Mutating a nanobody against a Geomicrobium WYL domain-containing protein

Our target was a WYL domain-containing protein from Geomicrobium: MQTILENSCVKRQKLCMIYKSESGNFTKRVVLIQTYDDRLINAWCFKSQAYRRFLRKNILAIEPVNTYG

The binder began as this nanobody, numbered sequentially rather than by an antibody scheme: EVQLLESGGGLVQPGGSLRLSCAASGRTSSIKMMGWFRQAPGKGREFVATISLEGGSTYYGDSVKGRFTISRDNSKNTAYLQMNSLRAEDTAVYYCAAADYYSARYYATSPYTYWGQGTQVTVSS

Folding the sequences together gives this model.
């Protein structure tokens, strides 16, 4: 996770994230990481066209966008 | 609640070397990035180098790339800047800086919450 977050943050690699929403449903999001620490990620969300805060504990899966499929 | 103290500055001839140290004290476990900025007379603060403390990744300003090396010793909460092949244009006050989060803007001053008082580096023949 650290290398993936750092590469998005520094190299501007888009990430695909599976995130547990406030309602408890899992959603798929494409993001660019702007800042992060041990608890929070602040990222540009392409669907929302806005910066959003994501709790790290609510991330089910995260990978670079260019993964085939 | 983090204090940074720089040391190792001084006078050196062109082509010489210096090693700067930055000792962090206080609540240092929250620090995610440590780096160096410099300010020459009449200029703003220029990014020199930063290190990602968890991953150990290093980033450099274009003017120092290949000549300067940033490193760290997490057991002592100390960052080092090895400066080789020094030039007159490297003359500046060098500031240690630290941030509580990783940032895409690692080259800007705004992410860095904690700053040292600075140490003078003078490169003169």
């Amino acid at each position: 996770m650290q290398t993936i977050l750092e590469n998005s943050c520094v190299k501007r690699q888009k990430l695909c994230m599976i995130y547990k929403s406030e309602s408890g449903n899992f959603t798929k999001r494409v993001v660019l990481i702007q800042t992060y620490d041990d608890r929070l990620i602040n990222a540009w969300c392409f669907k929302s066209q806005a910066y959003r805060r994501f709790l790290r504990k609510n991330i089910l899966a995260i990978e670079p966008v260019n993964t085939y499929g | 609640e983090v204090q940074l103290l720089e040391s190792g500055g001084g006078l050196v001839q062109p082509g010489g070397s210096l090693r700067l140290s930055c000792a962090a004290s206080g609540r240092t476990s929250s620090i995610k990035m440590m780096g160096w900025f410099r300010q020459a007379p009449g200029k703003g603060r220029e990014f020199v180098a930063t290190i990602s403390l968890e991953g150990g990744s290093t980033y450099y300003g274009d003017s120092v790339k290949g000549r300067f090396t940033i490193s760290r010793d997490n057991s002592k909460n100390t960052a080092y800047l090895q400066m080789n092949s020094l030039r007159a244009e490297d003359t500046a006050v060098y500031y240690c800086a630290a941030a509580d989060y990783y940032s895409a803007r690692y080259y800007a001053t705004s992410p860095y919450t904690y700053w040292g008082q600075g140490t003078q580096v003078t490169v003169s023949s």

Every structure and every verdict on binding here was computed, not measured.

In the first step, the binder was changed by p.Asp100Pro/p.Tyr102Asp, both in CDR3, and predicted binding was severely impaired. Binder Tyr102 had rested against target Tyr36, their backbones hydrogen-bonded, while Asp100 had only grazed target Asp37. The variant could not be placed reliably on the target, and we could not apportion blame between the mutations.

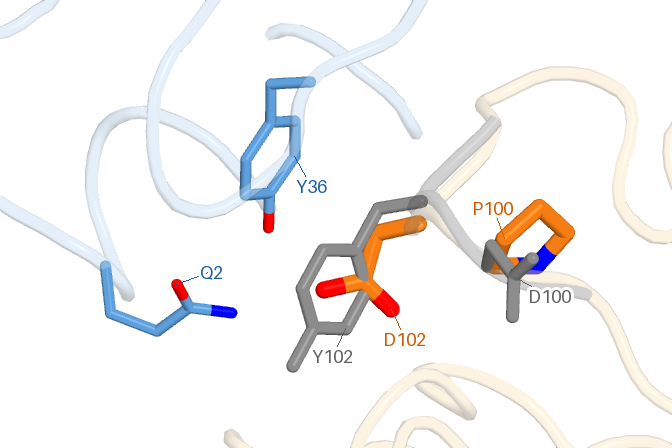
Here p.Asp100Pro/p.Tyr102Asp is overlaid on the parent's pose, with old side chains gray, new ones orange, and target Gln2 and Tyr36 blue. Each close-up shows one of several predicted models, with close polar atoms joined by dashes; the text goes by what most predictions agree on, which may be fewer bonds.

The binder with p.Thr113Ser, further along CDR3, was predicted to be comparable to the parent sequence. Neither side chain made lasting contact with the target. Binder Glu54 lost its packing against target Gln2, apparently at little cost, and the mutation was not kept.

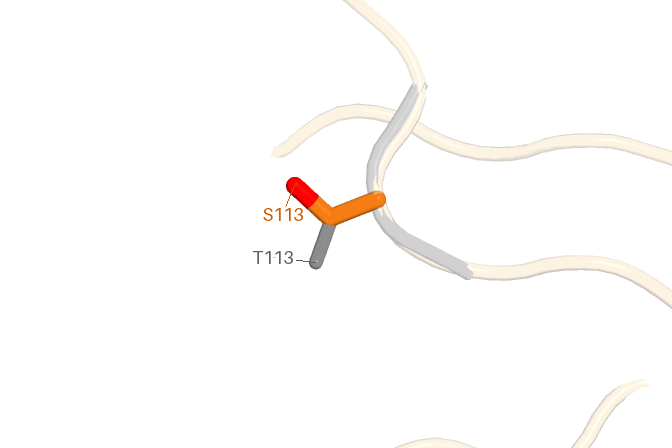
The p.Thr113Ser site is shown, with no target residue near enough to draw.

Placed in the parent sequence, p.Tyr102Gln shifted predicted binding sharply for the worse. Where tyrosine had lain against target Tyr36, there was now no dependable pose. Glutamine has the same backbone hydrogen-bonding groups, so we could infer that the side chain mattered, perhaps for its nonpolar surface.

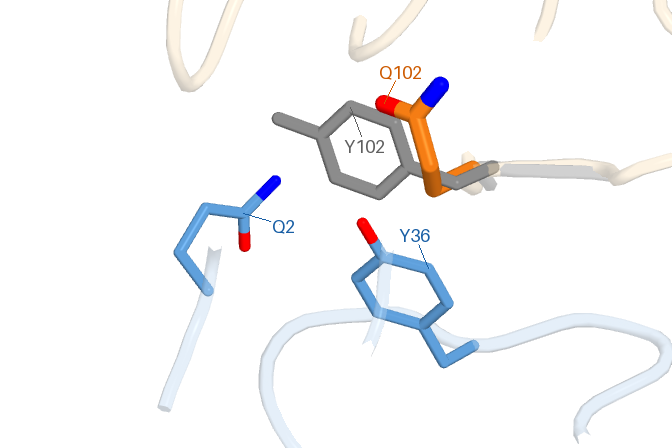
The p.Tyr102Gln variant is overlaid on the parent's pose beside target Gln2 and Tyr36.

Over in CDR2, p.Ser57Lys/p.Tyr59Ile made for a much worse predicted binder. Both original residues had hydrogen-bonded to target Glu6, and Tyr59 had also leaned on target Val10. No convincing complex emerged. Removing both hydroxyls may have left that carboxylate poorly partnered, though neither mutation was tested alone.

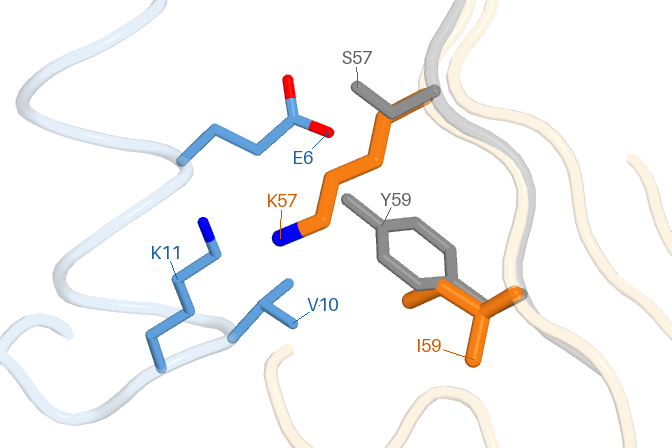
The p.Ser57Lys/p.Tyr59Ile variant is superimposed on the parent's pose near target Glu6, Val10 and Lys11.

The p.Arg105Asn variant's modelled grip was tighter than before. Arginine and asparagine at this CDR3 position both merely brushed target Gln34, so the contacts did not explain the gain. This variant became the parent sequence.

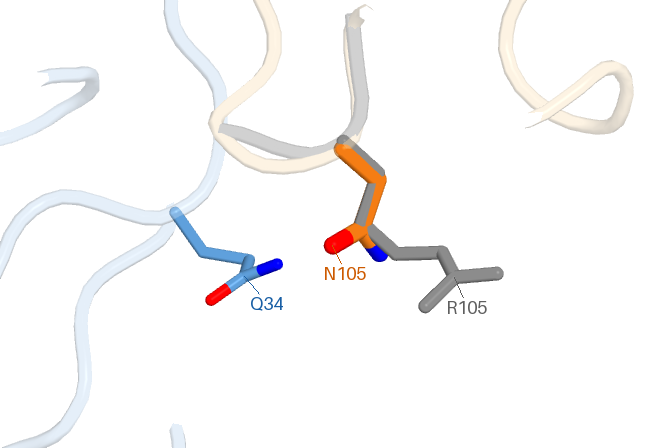
Here p.Arg105Asn appears beside target Gln34.

The next step introduced p.Tyr102Val, with no net effect on predicted binding. Valine preserved both the packing and the backbone hydrogen bond with target Tyr36. Set beside the glutamine result, this suggested that the position needed nonpolar character more than an aromatic ring. The parent sequence kept its tyrosine.

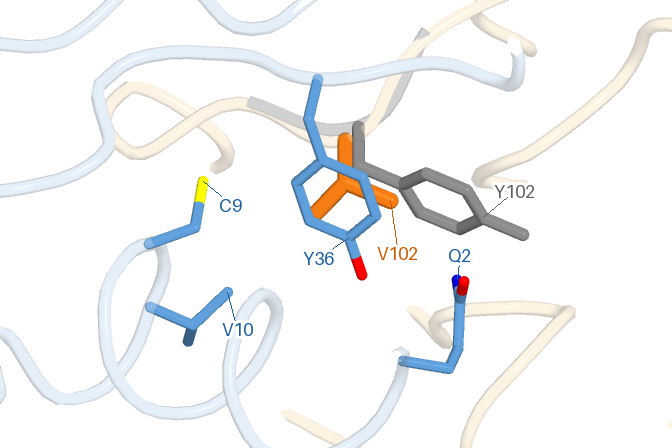
The p.Tyr102Val site is shown with target Gln2, Cys9, Val10 and Tyr36.

The binder with p.Met33Arg/p.Asp100Thr was a far stronger predicted hit than the parent sequence. In CDR1, Met33 had made no consistent contact, whereas arginine formed a salt bridge with target Glu6. That glutamate also exchanged its hydrogen bond from binder Ser57 for one from Ser52. Binder position 100 still only skimmed target Asp37. The new charge pair was a plausible explanation, but the mutations were not separated, and both were carried forward.

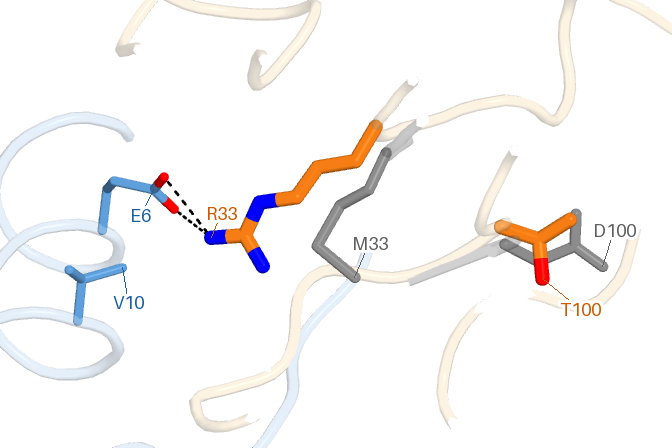
Here p.Met33Arg/p.Asp100Thr appears with target Glu6 and Val10.

Put into this new parent sequence, p.Ser52Gln/p.Thr100Tyr shifted computed binding very unfavorably. Binder Ser52 had hydrogen-bonded to target Glu6; the longer glutamine lay against it and bonded to target Tyr36 instead. Tyrosine at binder position 100 scarcely reached target Asp37, as before. The redirected bond or the added bulk could have been responsible.

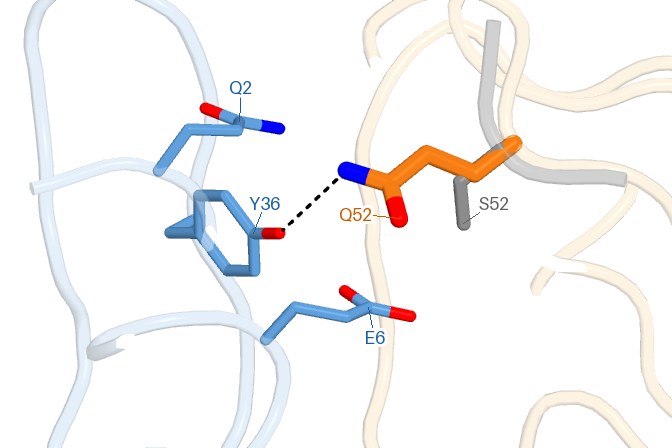
The p.Ser52Gln mutation is shown among target Gln2, Glu6 and Tyr36.

In CDR3, p.Tyr106Leu made for a far poorer binder in the prediction. Leucine still met target Val10, but binder Ala104 lost its packing against target Gln34. The broad ring may therefore have helped position the loop in a way that leucine could not.

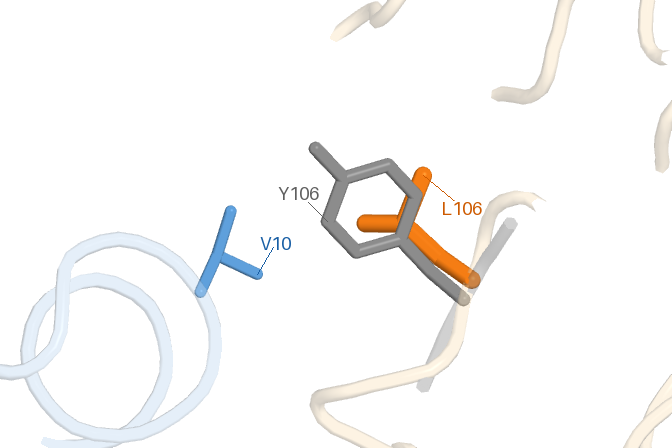
Here p.Tyr106Leu appears next to target Val10.

The p.Glu54Ser/p.Ser103Ala variant's predicted grip was neither tighter nor looser. Serine at binder position 54 stayed against target Gln2 and removed a negative charge near target Asp38, without evident benefit. Binder position 103 remained at the fringe of target Cys9, Gln34 and Thr35. Neither mutation was retained.

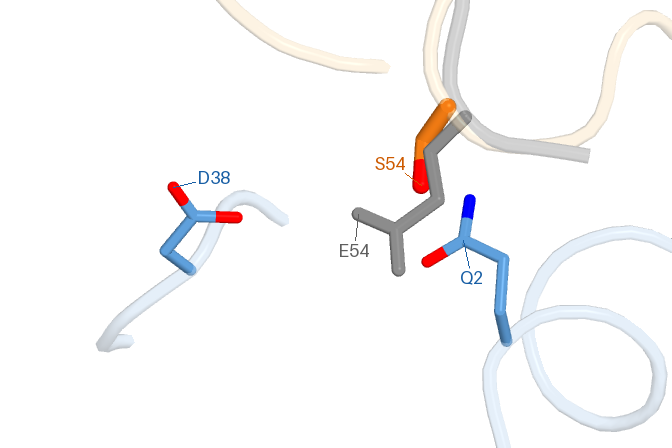
The p.Glu54Ser mutation is shown with target Gln2 and Asp38.

Then came p.Tyr59Asp, and what followed was a large impairment of predicted binding. Tyrosine had engaged target Glu6 and Val10, whereas the variant found no trustworthy pose. Aspartate probably brought a repelling charge toward the glutamate while offering little to the valine.

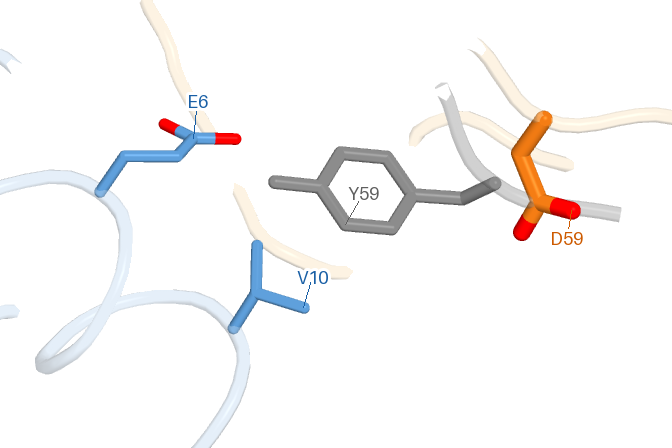
Here p.Tyr59Asp appears with target Glu6 and Val10.

The binder with p.Glu54Thr/p.Ala104Leu was predicted to be a much weaker hit than the parent sequence. Binder Glu54 had touched target Gln2, and Ala104 had nestled against target Cys9 and Gln34, pairing backbones with the latter. The variant's placement was uncertain. Crowding by leucine seemed plausible, although this step alone could not establish it.

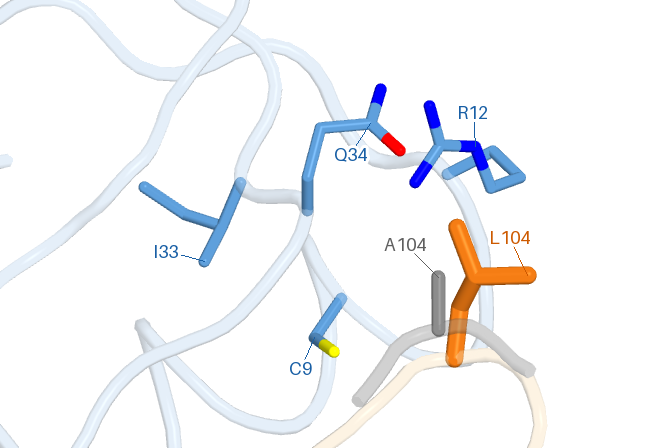
The p.Ala104Leu mutation is shown among target Cys9, Arg12, Ile33 and Gln34.

In the parent sequence, p.Ser52Asn/p.Thr109Gly shifted modelled binding unfavorably. Asparagine kept the hydrogen bond to target Glu6, and binder position 109 had no stable contact either way. Binder Lys32 gained packing against target Asp37 and Asp38, and binder Glu54 gained a backbone hydrogen bond to target Gln2. However, binder Ala104 lost both its backbone bond and its packing with target Gln34. Glycine might have loosened CDR3, but it was never tested alone.

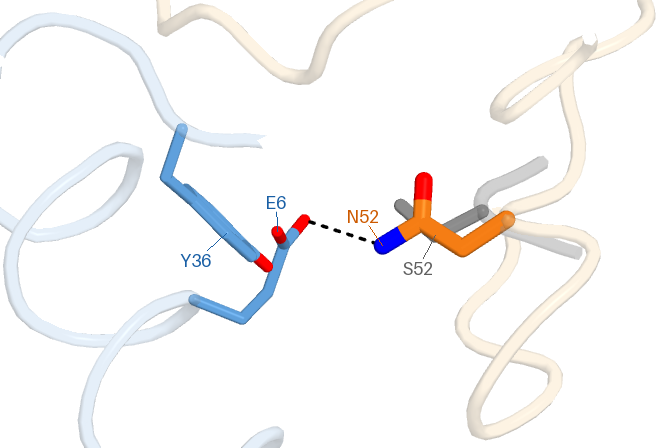
Here p.Ser52Asn appears beside target Glu6 and Tyr36.

By itself, p.Glu54Thr made for an essentially unchanged predicted binder and was not kept. Threonine still rested on target Gln2, and removing the charge near target Asp38 again brought no gain. This pointed to leucine at binder position 104 as the likely problem in the earlier pair.

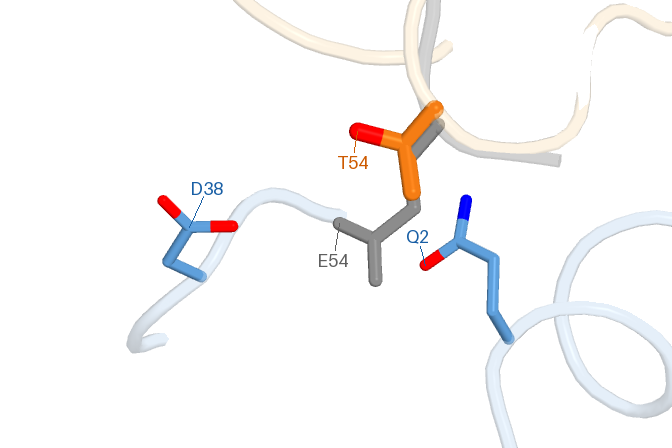
The p.Glu54Thr site is shown with target Gln2 and Asp38.

The p.Ser52Asn/p.Gly55Leu variant's computed grip was far tighter than before. Binder Gly55 had lacked a regular partner, but leucine settled against Gln2 and Glu6 on the target's helix. Binder Asn52 both hydrogen-bonded to and pressed against that glutamate, and binder Glu54 gained a hydrogen bond to target Gln2. Since asparagine had also appeared in a losing pair, leucine's added surface was a tempting explanation, though the two may have cooperated. Both entered the parent sequence.

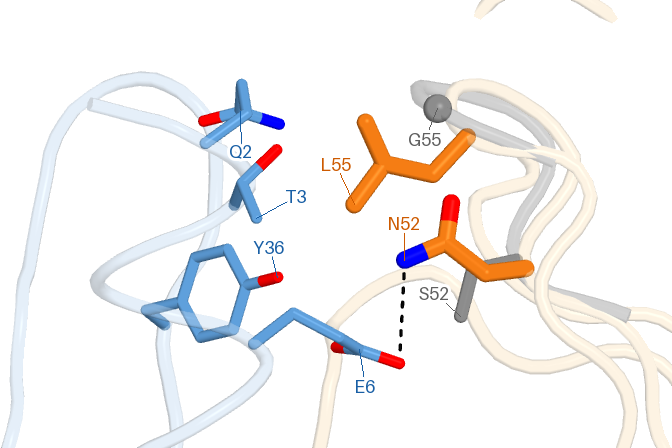
Here p.Ser52Asn/p.Gly55Leu appears with target Gln2, Thr3, Glu6 and Tyr36.

The binder was then changed by p.Tyr59Arg, with no net effect on expected binding. Arginine lost the hydrogen bond to target Glu6 but maintained contact with target Val10, presumably through its long aliphatic stem. That bond thus seemed dispensable in this background. Tyrosine stayed.

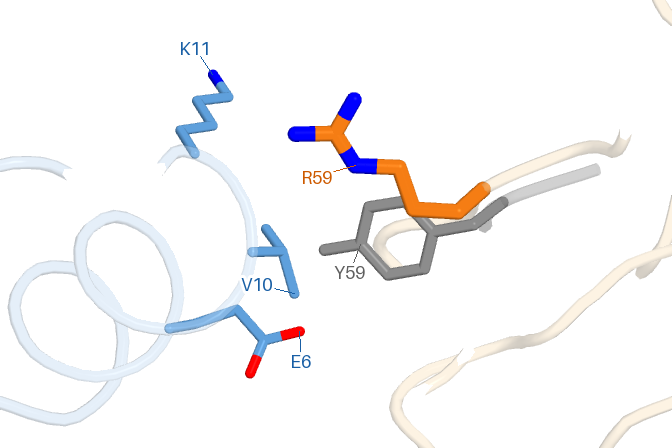
The p.Tyr59Arg site is shown near target Glu6, Val10 and Lys11.

The best design overall carried p.Met33Arg/p.Ser52Asn/p.Gly55Leu/p.Asp100Thr/p.Arg105Asn. It had a confidently modelled interface and was predicted to bind far better than the starting nanobody: EVQLLESGGGLVQPGGSLRLSCAASGRTSSIKRMGWFRQAPGKGREFVATINLELGSTYYGDSVKGRFTISRDNSKNTAYLQMNSLRAEDTAVYYCAAATYYSANYYATSPYTYWGQGTQVTVSS

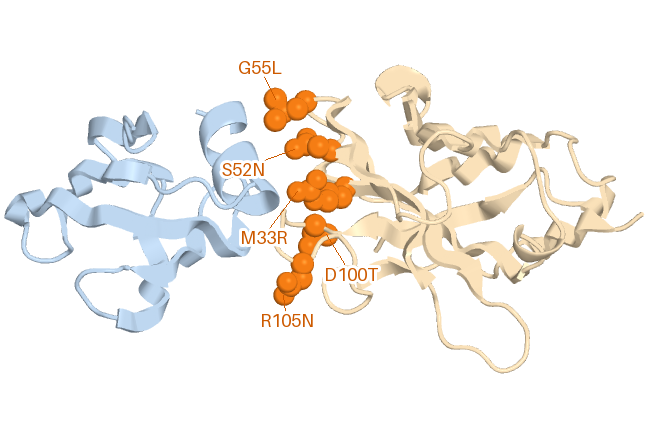
The whole final complex shows the target in pale blue, the binder in pale orange, and side chains that differ from the start as orange spheres.

So what did this target want? At its helix, the predictions favored surrounding Glu6 with complementary binder residues: a positive Arg33, a compact hydrogen-bonding Asn52 and a nonpolar Leu55, although each arrived as half of a pair. Target Val10 was best served by the ring of binder Tyr106 and by a long side chain, tyrosine or arginine, at binder position 59.

Along the target's strand, the predictions favored CDR3 backbone bonds to Gln34 and Tyr36, with tyrosine or valine at binder position 102 and a small alanine at 104. Binder Tyr101 against target Thr35, and the salt bridge from binder Lys32 to target Asp38, completed the interface, though neither residue was mutated. Binder position 54 accepted glutamate, serine or threonine.

The computed results argued against aspartate at binder position 59, glutamine at 102, leucine at 106 and, by inference, extra bulk at 104.